# Shaping an antibody against ribosomal protein eL31

A lone tryptophan, the only one in the target, sat on a helix among charged and polar neighbours. It belonged to large ribosomal subunit protein eL31 from Tetrahymena thermophila, and the binder facing it was an antibody Fv.

The target sequence: MVKQEEKSIDTTVNLHKQCHKISFKKKAPRAIREIVAIAKKTMGTDDVRIDTELNKFIWSNGIRNIPRRVRVRLCKRKNEEEGAQSQFYTLVQHLQVDSYHGLLTEKTKAE

The starting Fv: VH: QVQLQETGGGLVQPGASMKLSCKASGFTYTSYYIYWVRQRPGQGLEWVAWISMGNSATDYNDKVKGRATITRDTSSNTAYLQMSSLTSEDTAVYYCARSRMGLQYWGQGTTVTVSS VL: DIVLTQTPLTLPVSPGQRATISCRASQSLDIGYQIFLQWYQQKPGQPPKLLVYWATYLKSGVPARFSGSGSGTDFTLTIHPVEPEDFATYFCQQDYSSPWTFGGGTKLEIK

Predicted complex (target, then binder):
């Protein structure tokens, strides 16, 4: 049973916990895969797309030195592309924050 | 409707300064980047700088480092590009743009002409 | 800096035919999940207009006659069939790493 609606959720991903045991040469690509996996689970879509600003943040200190945590907005939207295989996709956006302290998973308004 | 509008272009003398504005409207999401891209006459596109509208982080093309400053005013959703020590190589149409999935939103451009 | 090399520089075609434009990157634009290569159309006196993002994704509202393909360092924009409004200059662009760079452009001309 799949309920499909547009929604947005802000959440913090703990990349340190998700990327342990990964060689540091592979950490940035693995961090992206973990973010994608969380987006798929949270939003119920197979089609997940990484916003450029998020990619820039994950790679900002090179392939080896990923951020320990990242705040993201998961935006589930109707797929209006011609020939689209999926009815919905999730865009993952970077939220720049000063501190991760006290931030909880929250519903929010999509842009 | 998402819209971007550049202003501040015109004719300037070599060695002078300029300040361009990019006003954004129609956005409800405030944690985004504004990019400046220029196009010299008859030539291709060149990225100049970007600024985060969320936290004022910036980056610049090496060609303009040291003489360019990009700033923002969050209350007016406006980004500013100030450049000094202008040369004829800075003559171009200057676009501002916003990335989302690629550079989806572009302004109409403002023309800066640097001539002696 | 990532150099994007477009071929051909000028491409004469007749309306109704297929146009194929190539973009080669000096290094891979691929993070394992997603490819950071865009295609833009530009007509004289106008700003660029996004057609394809992340190598293969068609922006909403762009006709299905446009398609993007490729991976790694070699990318292609295909227009089939070419319509009269498609005569313009086309640029590839990467947002994998700073500085963001553009290809030199391919001018699609009526034959």
């Amino acid at each position: 049973m799949v309920k499909q609606e547009e929604k947005s959720i802000d959440t913090t991903v703990n990349l340190h916990k998700q990327c342990h045991k990964i060689s540091f040469k592979k950490k940035a690509p693995r961090a992206i895969r973990e973010i994608v996996a969380i987006a798929k689970k949270t939003m119920g879509t197979d089609d997940v797309r990484i916003d450029t600003e998020l990619n820039k943040f994950i790679w900002s200190n090179g392939i080896r030195n990923i951020p320990r945590r990242v705040r993201v907005r998961l935006c589930k939207r109707k797929n209006e592309e011609e020939g689209a295989q999926s009815q919905f996709y999730t865009l993952v956006q970077h939220l720049q924050v000063d501190s991760y302290h006290g931030l909880l998973t929250e519903k929010t308004k999509a842009e | 409707q998402v819209q971007l509008q550049e202003t501040g272009g015109g004719l300037v003398q070599p060695g002078a300064s300029m300040k361009l504005s990019c006003k954004a409207s129609g956005f409800t999401y405030t944690s985004y980047y504004i990019y400046w891209v220029r196009q010299r006459p008859g030539q291709g596109l060149e990225w100049v700088a970007w600024i985060s509208m969320g936290n004022s982080a910036t980056d610049y093309n090496d060609k303009v480092k040291g003489r360019a400053t990009i700033t923002r005013d969050t209350s007016s959703n406006t980004a500013y590009l100030q450049m000094s020590s202008l040369t004829s190589e800075d003559t171009a149409v200057y676009y501002c743009a916003r990335s989302r999935m690629g550079l989806q939103y572009w302004g109409q451009g403002t023309t800066v002409t640097v001539s002696s | 800096d990532i150099v994007l090399t477009q071929t051909p520089l000028t491409l004469p075609v007749s309306p109704g035919q297929r146009a194929t434009i190539s973009c080669r990157a000096s290094q891979s634009l691929d993070i394992g999940y997603q490819i950071f290569l865009q295609w833009y159309q530009q007509k004289p006196g106008q700003p660029p207009k996004l057609l394809v993002y992340w190598a293969t994704y068609l922006k909403s509202g762009v006709p299905a006659r446009f398609s993007g393909s490729g991976s790694g360092t070699d990318f292609t924009l295909t227009i089939h069939p070419v319509e009269p409004e498609d005569f313009a200059t086309y640029f590839c662009q990467q947002d994998y790493s700073s500085p963001w760079t553009f290809g030199g452009g391919t001018k699609l001309e009526i034959k």

Every verdict on binding came from evaluating predicted structures, so neither structures nor outcomes were measured. Numbering ran sequentially along each chain, not by an antibody scheme. Each mutant was made from, and compared with, the best design so far, called the parent.

## The charged rim

The first mutant combined heavy-chain S99A with light-chain Y57R and S98D. The heavy-chain serine had grazed target E53, the tyrosine had rested on target R49 and E81, and the light-chain serine had lacked a steady partner. Predicted binding was improved, and this became the parent. The alanine met target T52, the arginine formed salt bridges with target D47 and E81 despite nearby R49, and the aspartate paired with target K56. Complementary charges probably helped, though no change was tested alone.

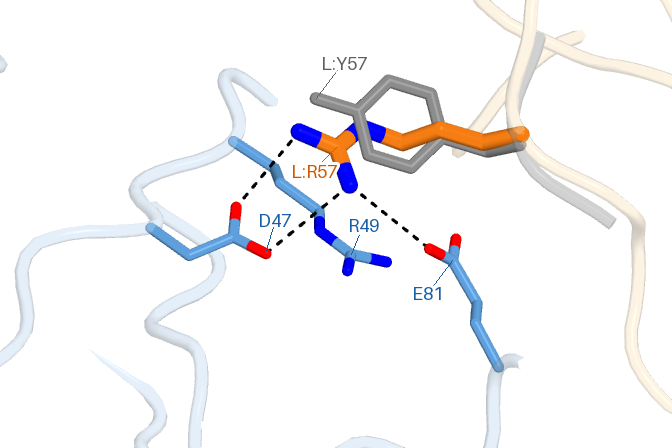
Light-chain Y57R beside target D47, R49 and E81, with the old side chain gray, the new one orange and target residues blue. In every panel, a dashed line is a polar contact in that particular model; only those that persist from model to model count as bonds in the text.

## The heavy-chain loops

Heavy-chain Y29F and G102D replaced a tyrosine lying against target L95 and a glycine whose backbone hydrogen-bonded to target T52. Computed binding went down sharply. No reliable pose emerged, so contacts could not explain the loss.

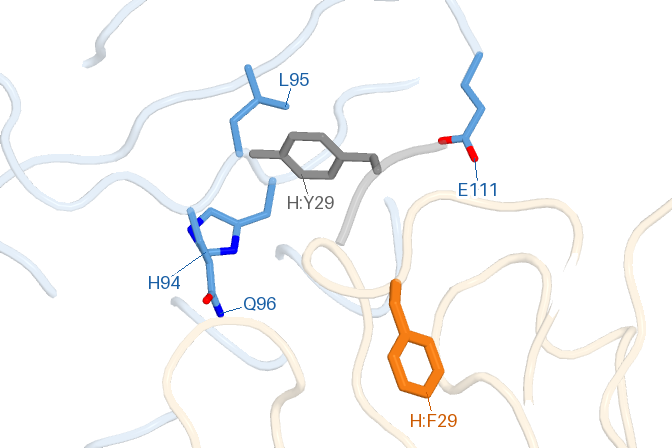
Heavy-chain Y29F, laid onto the parent's pose, near target H94, L95, Q96 and E111.

Heavy-chain Y29F was then paired with heavy-chain S52T, at a serine hydrogen-bonded to target Q96. Predicted binding was unchanged. The phenylalanine held no steady contact, and the threonine only brushed Q96. This pointed to heavy-chain G102D as the earlier culprit, perhaps because aspartate could not fit so close to target T52.

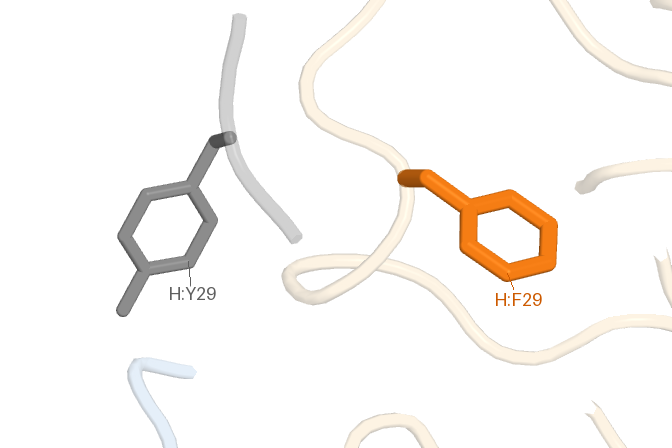
Heavy-chain Y29F, with the parent laid onto the new pose and no target residue near enough to draw.

## CDR-L1 and the facing helix

Light-chain Y33F removed the hydroxyl from a tyrosine that touched target V36 and V48 and hydrogen-bonded to the backbone of D46 and V48. The change was predicted to be tolerated, but was not kept. The ring settled against target I32, R33 and V36, where packing may have offset the lost bonds.

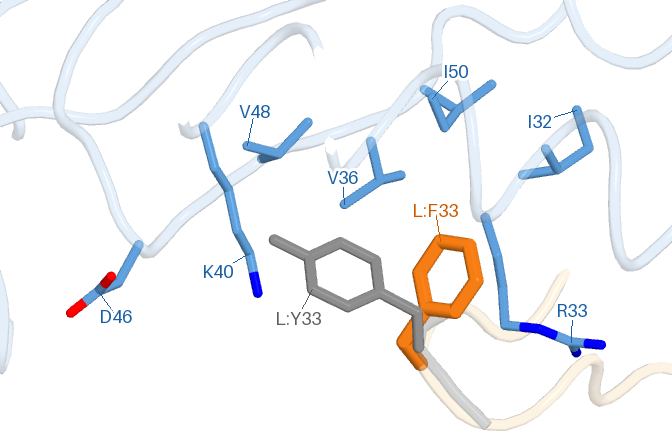
Light-chain Y33F among target I32, R33, V36, D46 and V48.

Next door, light-chain G32A added a methyl group where glycine had made no lasting contact. Predicted affinity was higher, and the change was carried forward. The alanine touched target R33, although light-chain Y33 gave up some contacts. Extra packing or a stiffer loop could have explained the gain.

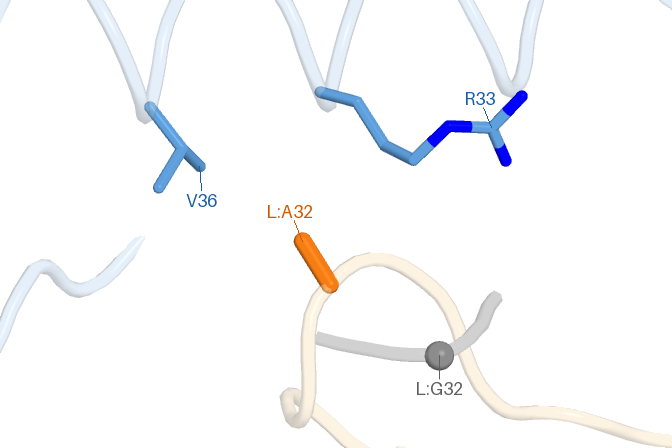
Light-chain G32A beside target R33 and V36.

## Around the target's tryptophan

Heavy-chain A57K came with light-chain S97G. The alanine had had no stable partner, while the serine had leaned on target W59. The pair was predicted to stabilize the complex and joined the parent. The lysine reached target S60 and hydrogen-bonded to N61, whereas the glycine scarcely met W59. The lysine's long reach seemed the likelier benefit.

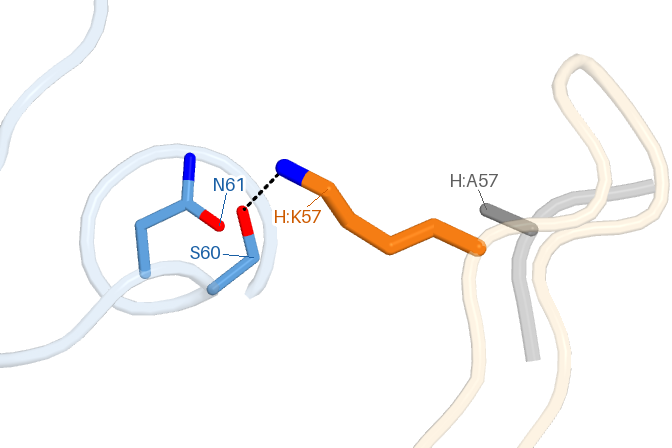
Heavy-chain A57K beside target S60 and N61.

## CDR-H3 and its light-chain neighbours

Heavy-chain M101E replaced a methionine that only skimmed target T52. Computed binding held level, and the parent stayed. Glutamate merely brushed target D51, T52 and L91, suggesting that this side chain mattered little.

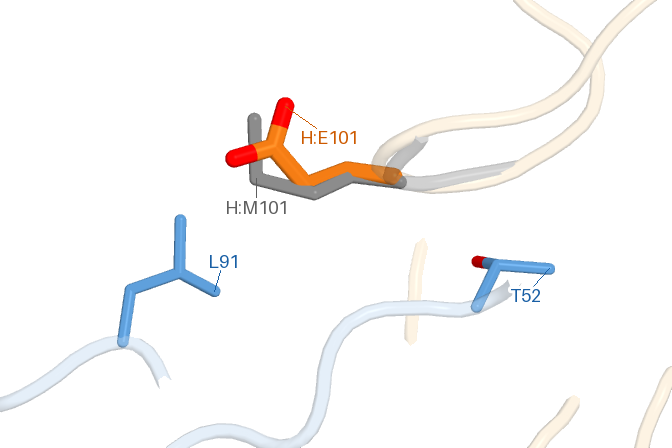
Heavy-chain M101E near target T52 and L91.

Heavy-chain R100Y was combined with light-chain Y96K and G97Q. The arginine had formed a salt bridge with target D51 and backbone hydrogen bonds with T52. Light-chain Y96 had bonded through its backbone to target N55 and W59, and the glycine had grazed W59. Predicted binding was reduced. The new tyrosine contacted target R77 and L91 instead, the lysine lost the backbone bond to W59, and the glutamine added little. Losing the salt bridge may have contributed.

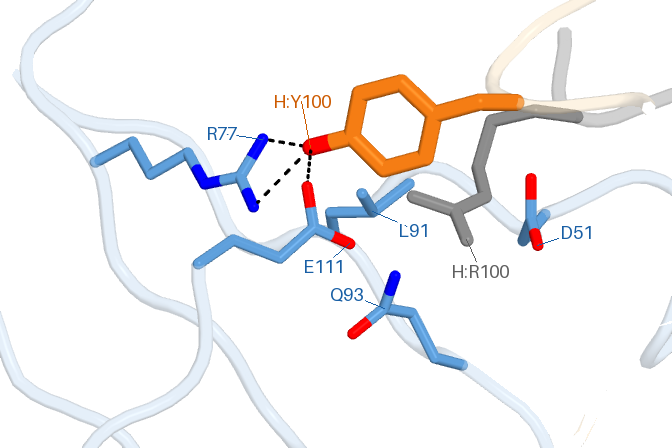
Heavy-chain R100Y among target D51, R77 and L91.

Another mutant changed the same arginine and glycine, through heavy-chain R100E and light-chain G97A, and added light-chain I31V at an isoleucine touching target P29 and I32. Predicted affinity was far lower. Valine kept those contacts and alanine met target W59, but glutamate sat near the acidic target D51. Repulsion there plausibly outweighed its new salt bridge to target R77, although the changes were not separated.

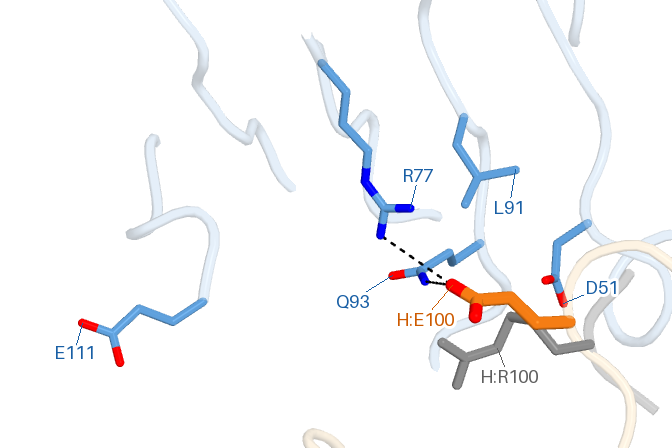
Heavy-chain R100E among target D51, R77 and L91.

## The CDR-H2 and CDR-L1 flanks

Heavy-chain S52N and light-chain I35N altered two residues with no steady contact in this parent. Computed binding went up, and both were retained. The heavy-chain asparagine took over a hydrogen bond to target Q96 from heavy-chain N55, while the light-chain asparagine found no partner. Heavy-chain W50 gained packing against target S60, as did light-chain W54 against target I50, so the benefit may have been partly indirect.

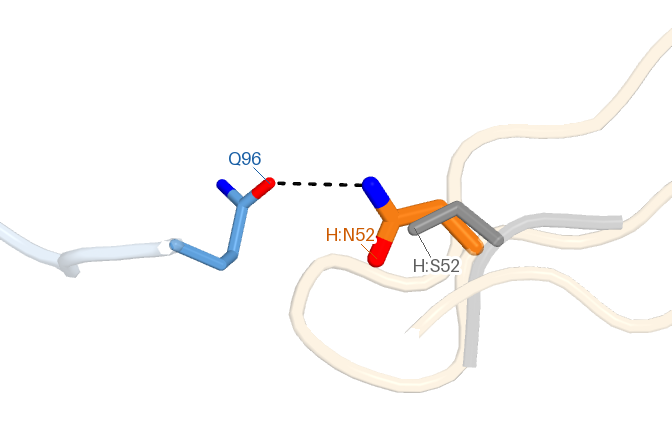
Heavy-chain S52N beside target Q96.

Heavy-chain K57A, light-chain A32P and light-chain F36W replaced residues contacting target N61, V36 and N55, respectively. The combination was predicted to be severely damaging. Alanine lost the hydrogen bond, proline only grazed target R33, and tryptophan lay against target I50 and N55. Lost contacts, a constrained loop or the larger ring could each have been responsible.

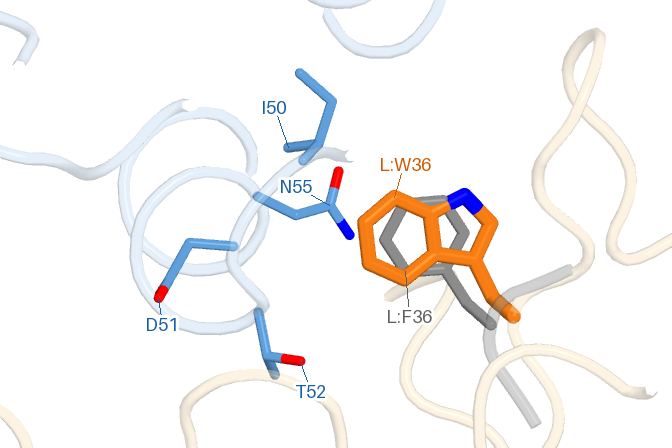
Light-chain F36W among target I50, D51, T52 and N55.

## Along the central helix

Heavy-chain Y33W and M101N changed a tyrosine resting on target E53 and K56 and a methionine whose backbone now bonded to target D51 and T52. Predicted affinity was about the same. Tryptophan extended to target F57 and S60, while asparagine lost the backbone bonds, so the effects may have cancelled.

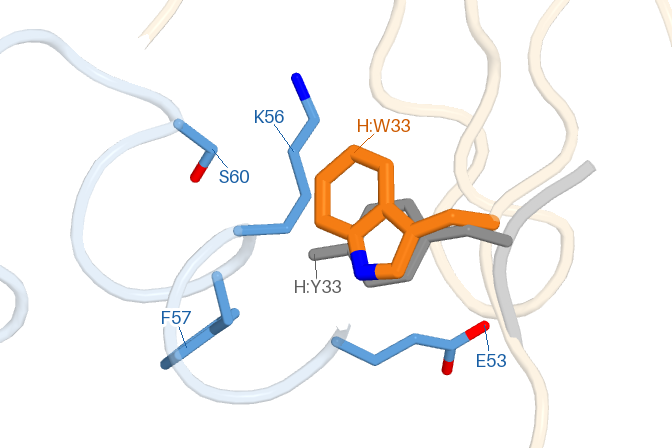
Heavy-chain Y33W beside target E53, K56, F57 and S60.

Light-chain G97S restored the original serine where glycine hardly reached target W59. Predicted binding was unchanged, and glycine stayed. Serine regained its packing against W59 to no evident benefit, suggesting that heavy-chain A57K had driven the earlier paired gain.

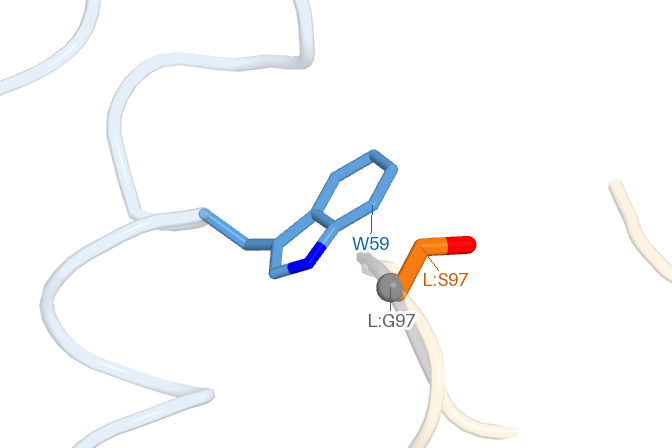
Light-chain G97S beside target W59.

Heavy-chain Y35D put an acid in place of a ring lying against target K56. This was predicted to destabilize the complex. Aspartate formed a salt bridge with K56, but neighbouring CDR-H1 residues lost hydrogen bonds to target E53 and E111. The ring had probably supported the loop in a way that a short, charged side chain could not.

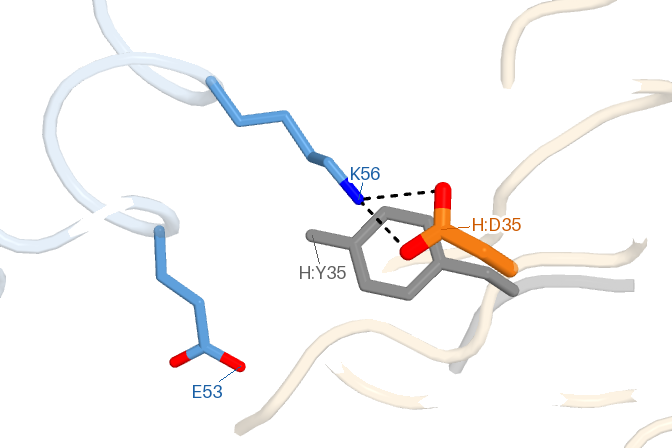
Heavy-chain Y35D beside target E53 and K56.

## The acidic start of the helix

Heavy-chain R100D accompanied light-chain A32R. The arginine now only skirted target D51, T52, Q93 and E111, and the alanine touched target V36. Computed binding went down. Aspartate lay near target D51, while the new arginine, though packed against target R33 and V36, approached K40. Either like-charge pairing might have hurt, and CDR-H1 again lost hydrogen bonds.

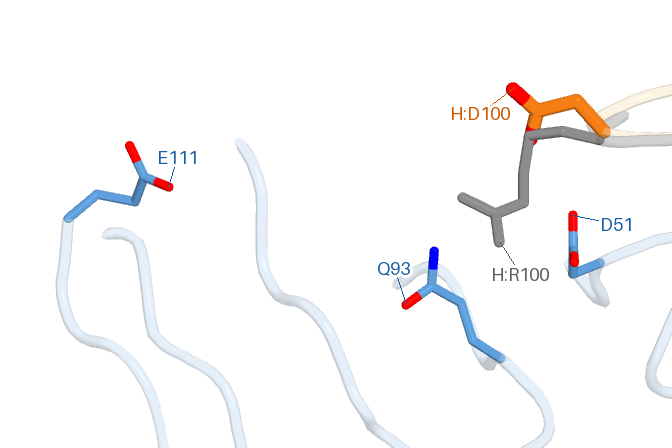
Heavy-chain R100D near target D51, Q93 and E111.

Heavy-chain Y32L and A99M replaced a tyrosine contacting target E53, L95 and Q96 and an alanine touching target T52. Together they were predicted to be tolerated, without displacing the parent. Leucine shed most of the ring's contacts, while methionine spanned target T52 and E53, perhaps compensating.

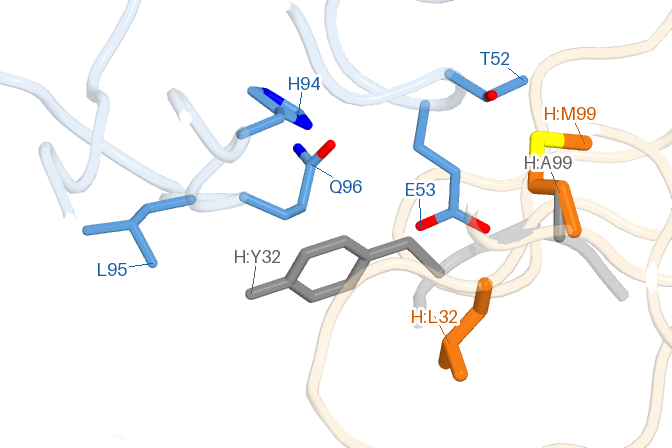
Heavy-chain Y32L and A99M among target T52, E53, L95 and Q96.

Heavy-chain N55V and R100K changed an asparagine resting on target Q96 and the arginine loosely neighbouring target D51. Predicted affinity held steady, and neither was kept. Valine still touched Q96, and lysine stayed near D51, where preserving the positive charge may have sufficed.

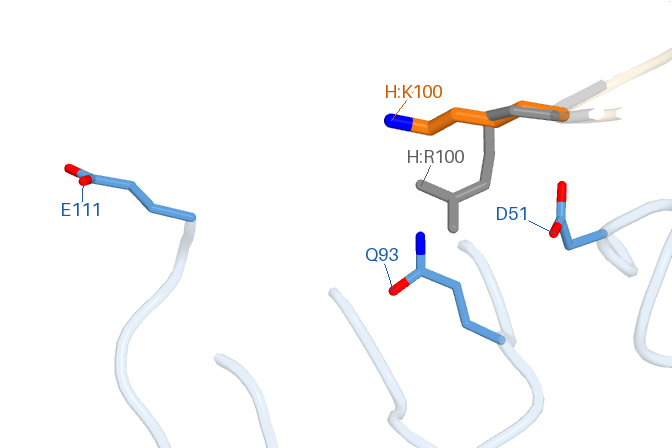
Heavy-chain R100K near target D51, Q93 and E111.

## The whole interface

The best design carried heavy-chain S52N, A57K and S99A with light-chain G32A, I35N, Y57R, S97G and S98D. Its predicted binding was greatly improved over the start, and its interface was modelled with confidence.

Its sequence: VH: QVQLQETGGGLVQPGASMKLSCKASGFTYTSYYIYWVRQRPGQGLEWVAWINMGNSKTDYNDKVKGRATITRDTSSNTAYLQMSSLTSEDTAVYYCARARMGLQYWGQGTTVTVSS VL: DIVLTQTPLTLPVSPGQRATISCRASQSLDIAYQNFLQWYQQKPGQPPKLLVYWATRLKSGVPARFSGSGSGTDFTLTIHPVEPEDFATYFCQQDYGDPWTFGGGTKLEIK

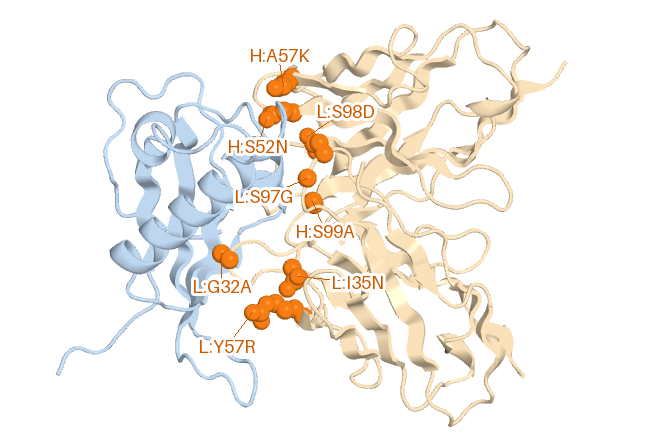
The final complex, with the target pale blue, the binder pale orange and side chains differing from the start as orange spheres.

The predictions favored a close grip on the target from D51 to W59. Backbone hydrogen bonds came from heavy-chain Y32, Y33, M101 and G102 and light-chain D95 and Y96, while the aromatic heavy-chain Y33, Y35 and W50 and light-chain W100 surrounded target K56.

Around that core, they favored a small alanine at light-chain 32 and complementary polar groups: light-chain R57 for target E81, light-chain D98 for target K56, heavy-chain K57 for target N61 and heavy-chain N52 for target Q96. Of these, only the alanine was tested alone.

They argued against trading the heavy-chain Y35 ring for aspartate. With less certainty, because the changes came in groups, they favored glycine at heavy-chain 102 and a positive side chain at heavy-chain 100, with acids best avoided at both. A new salt bridge was not enough to improve predicted binding when it came with lost hydrogen bonds or an acid beside target D51.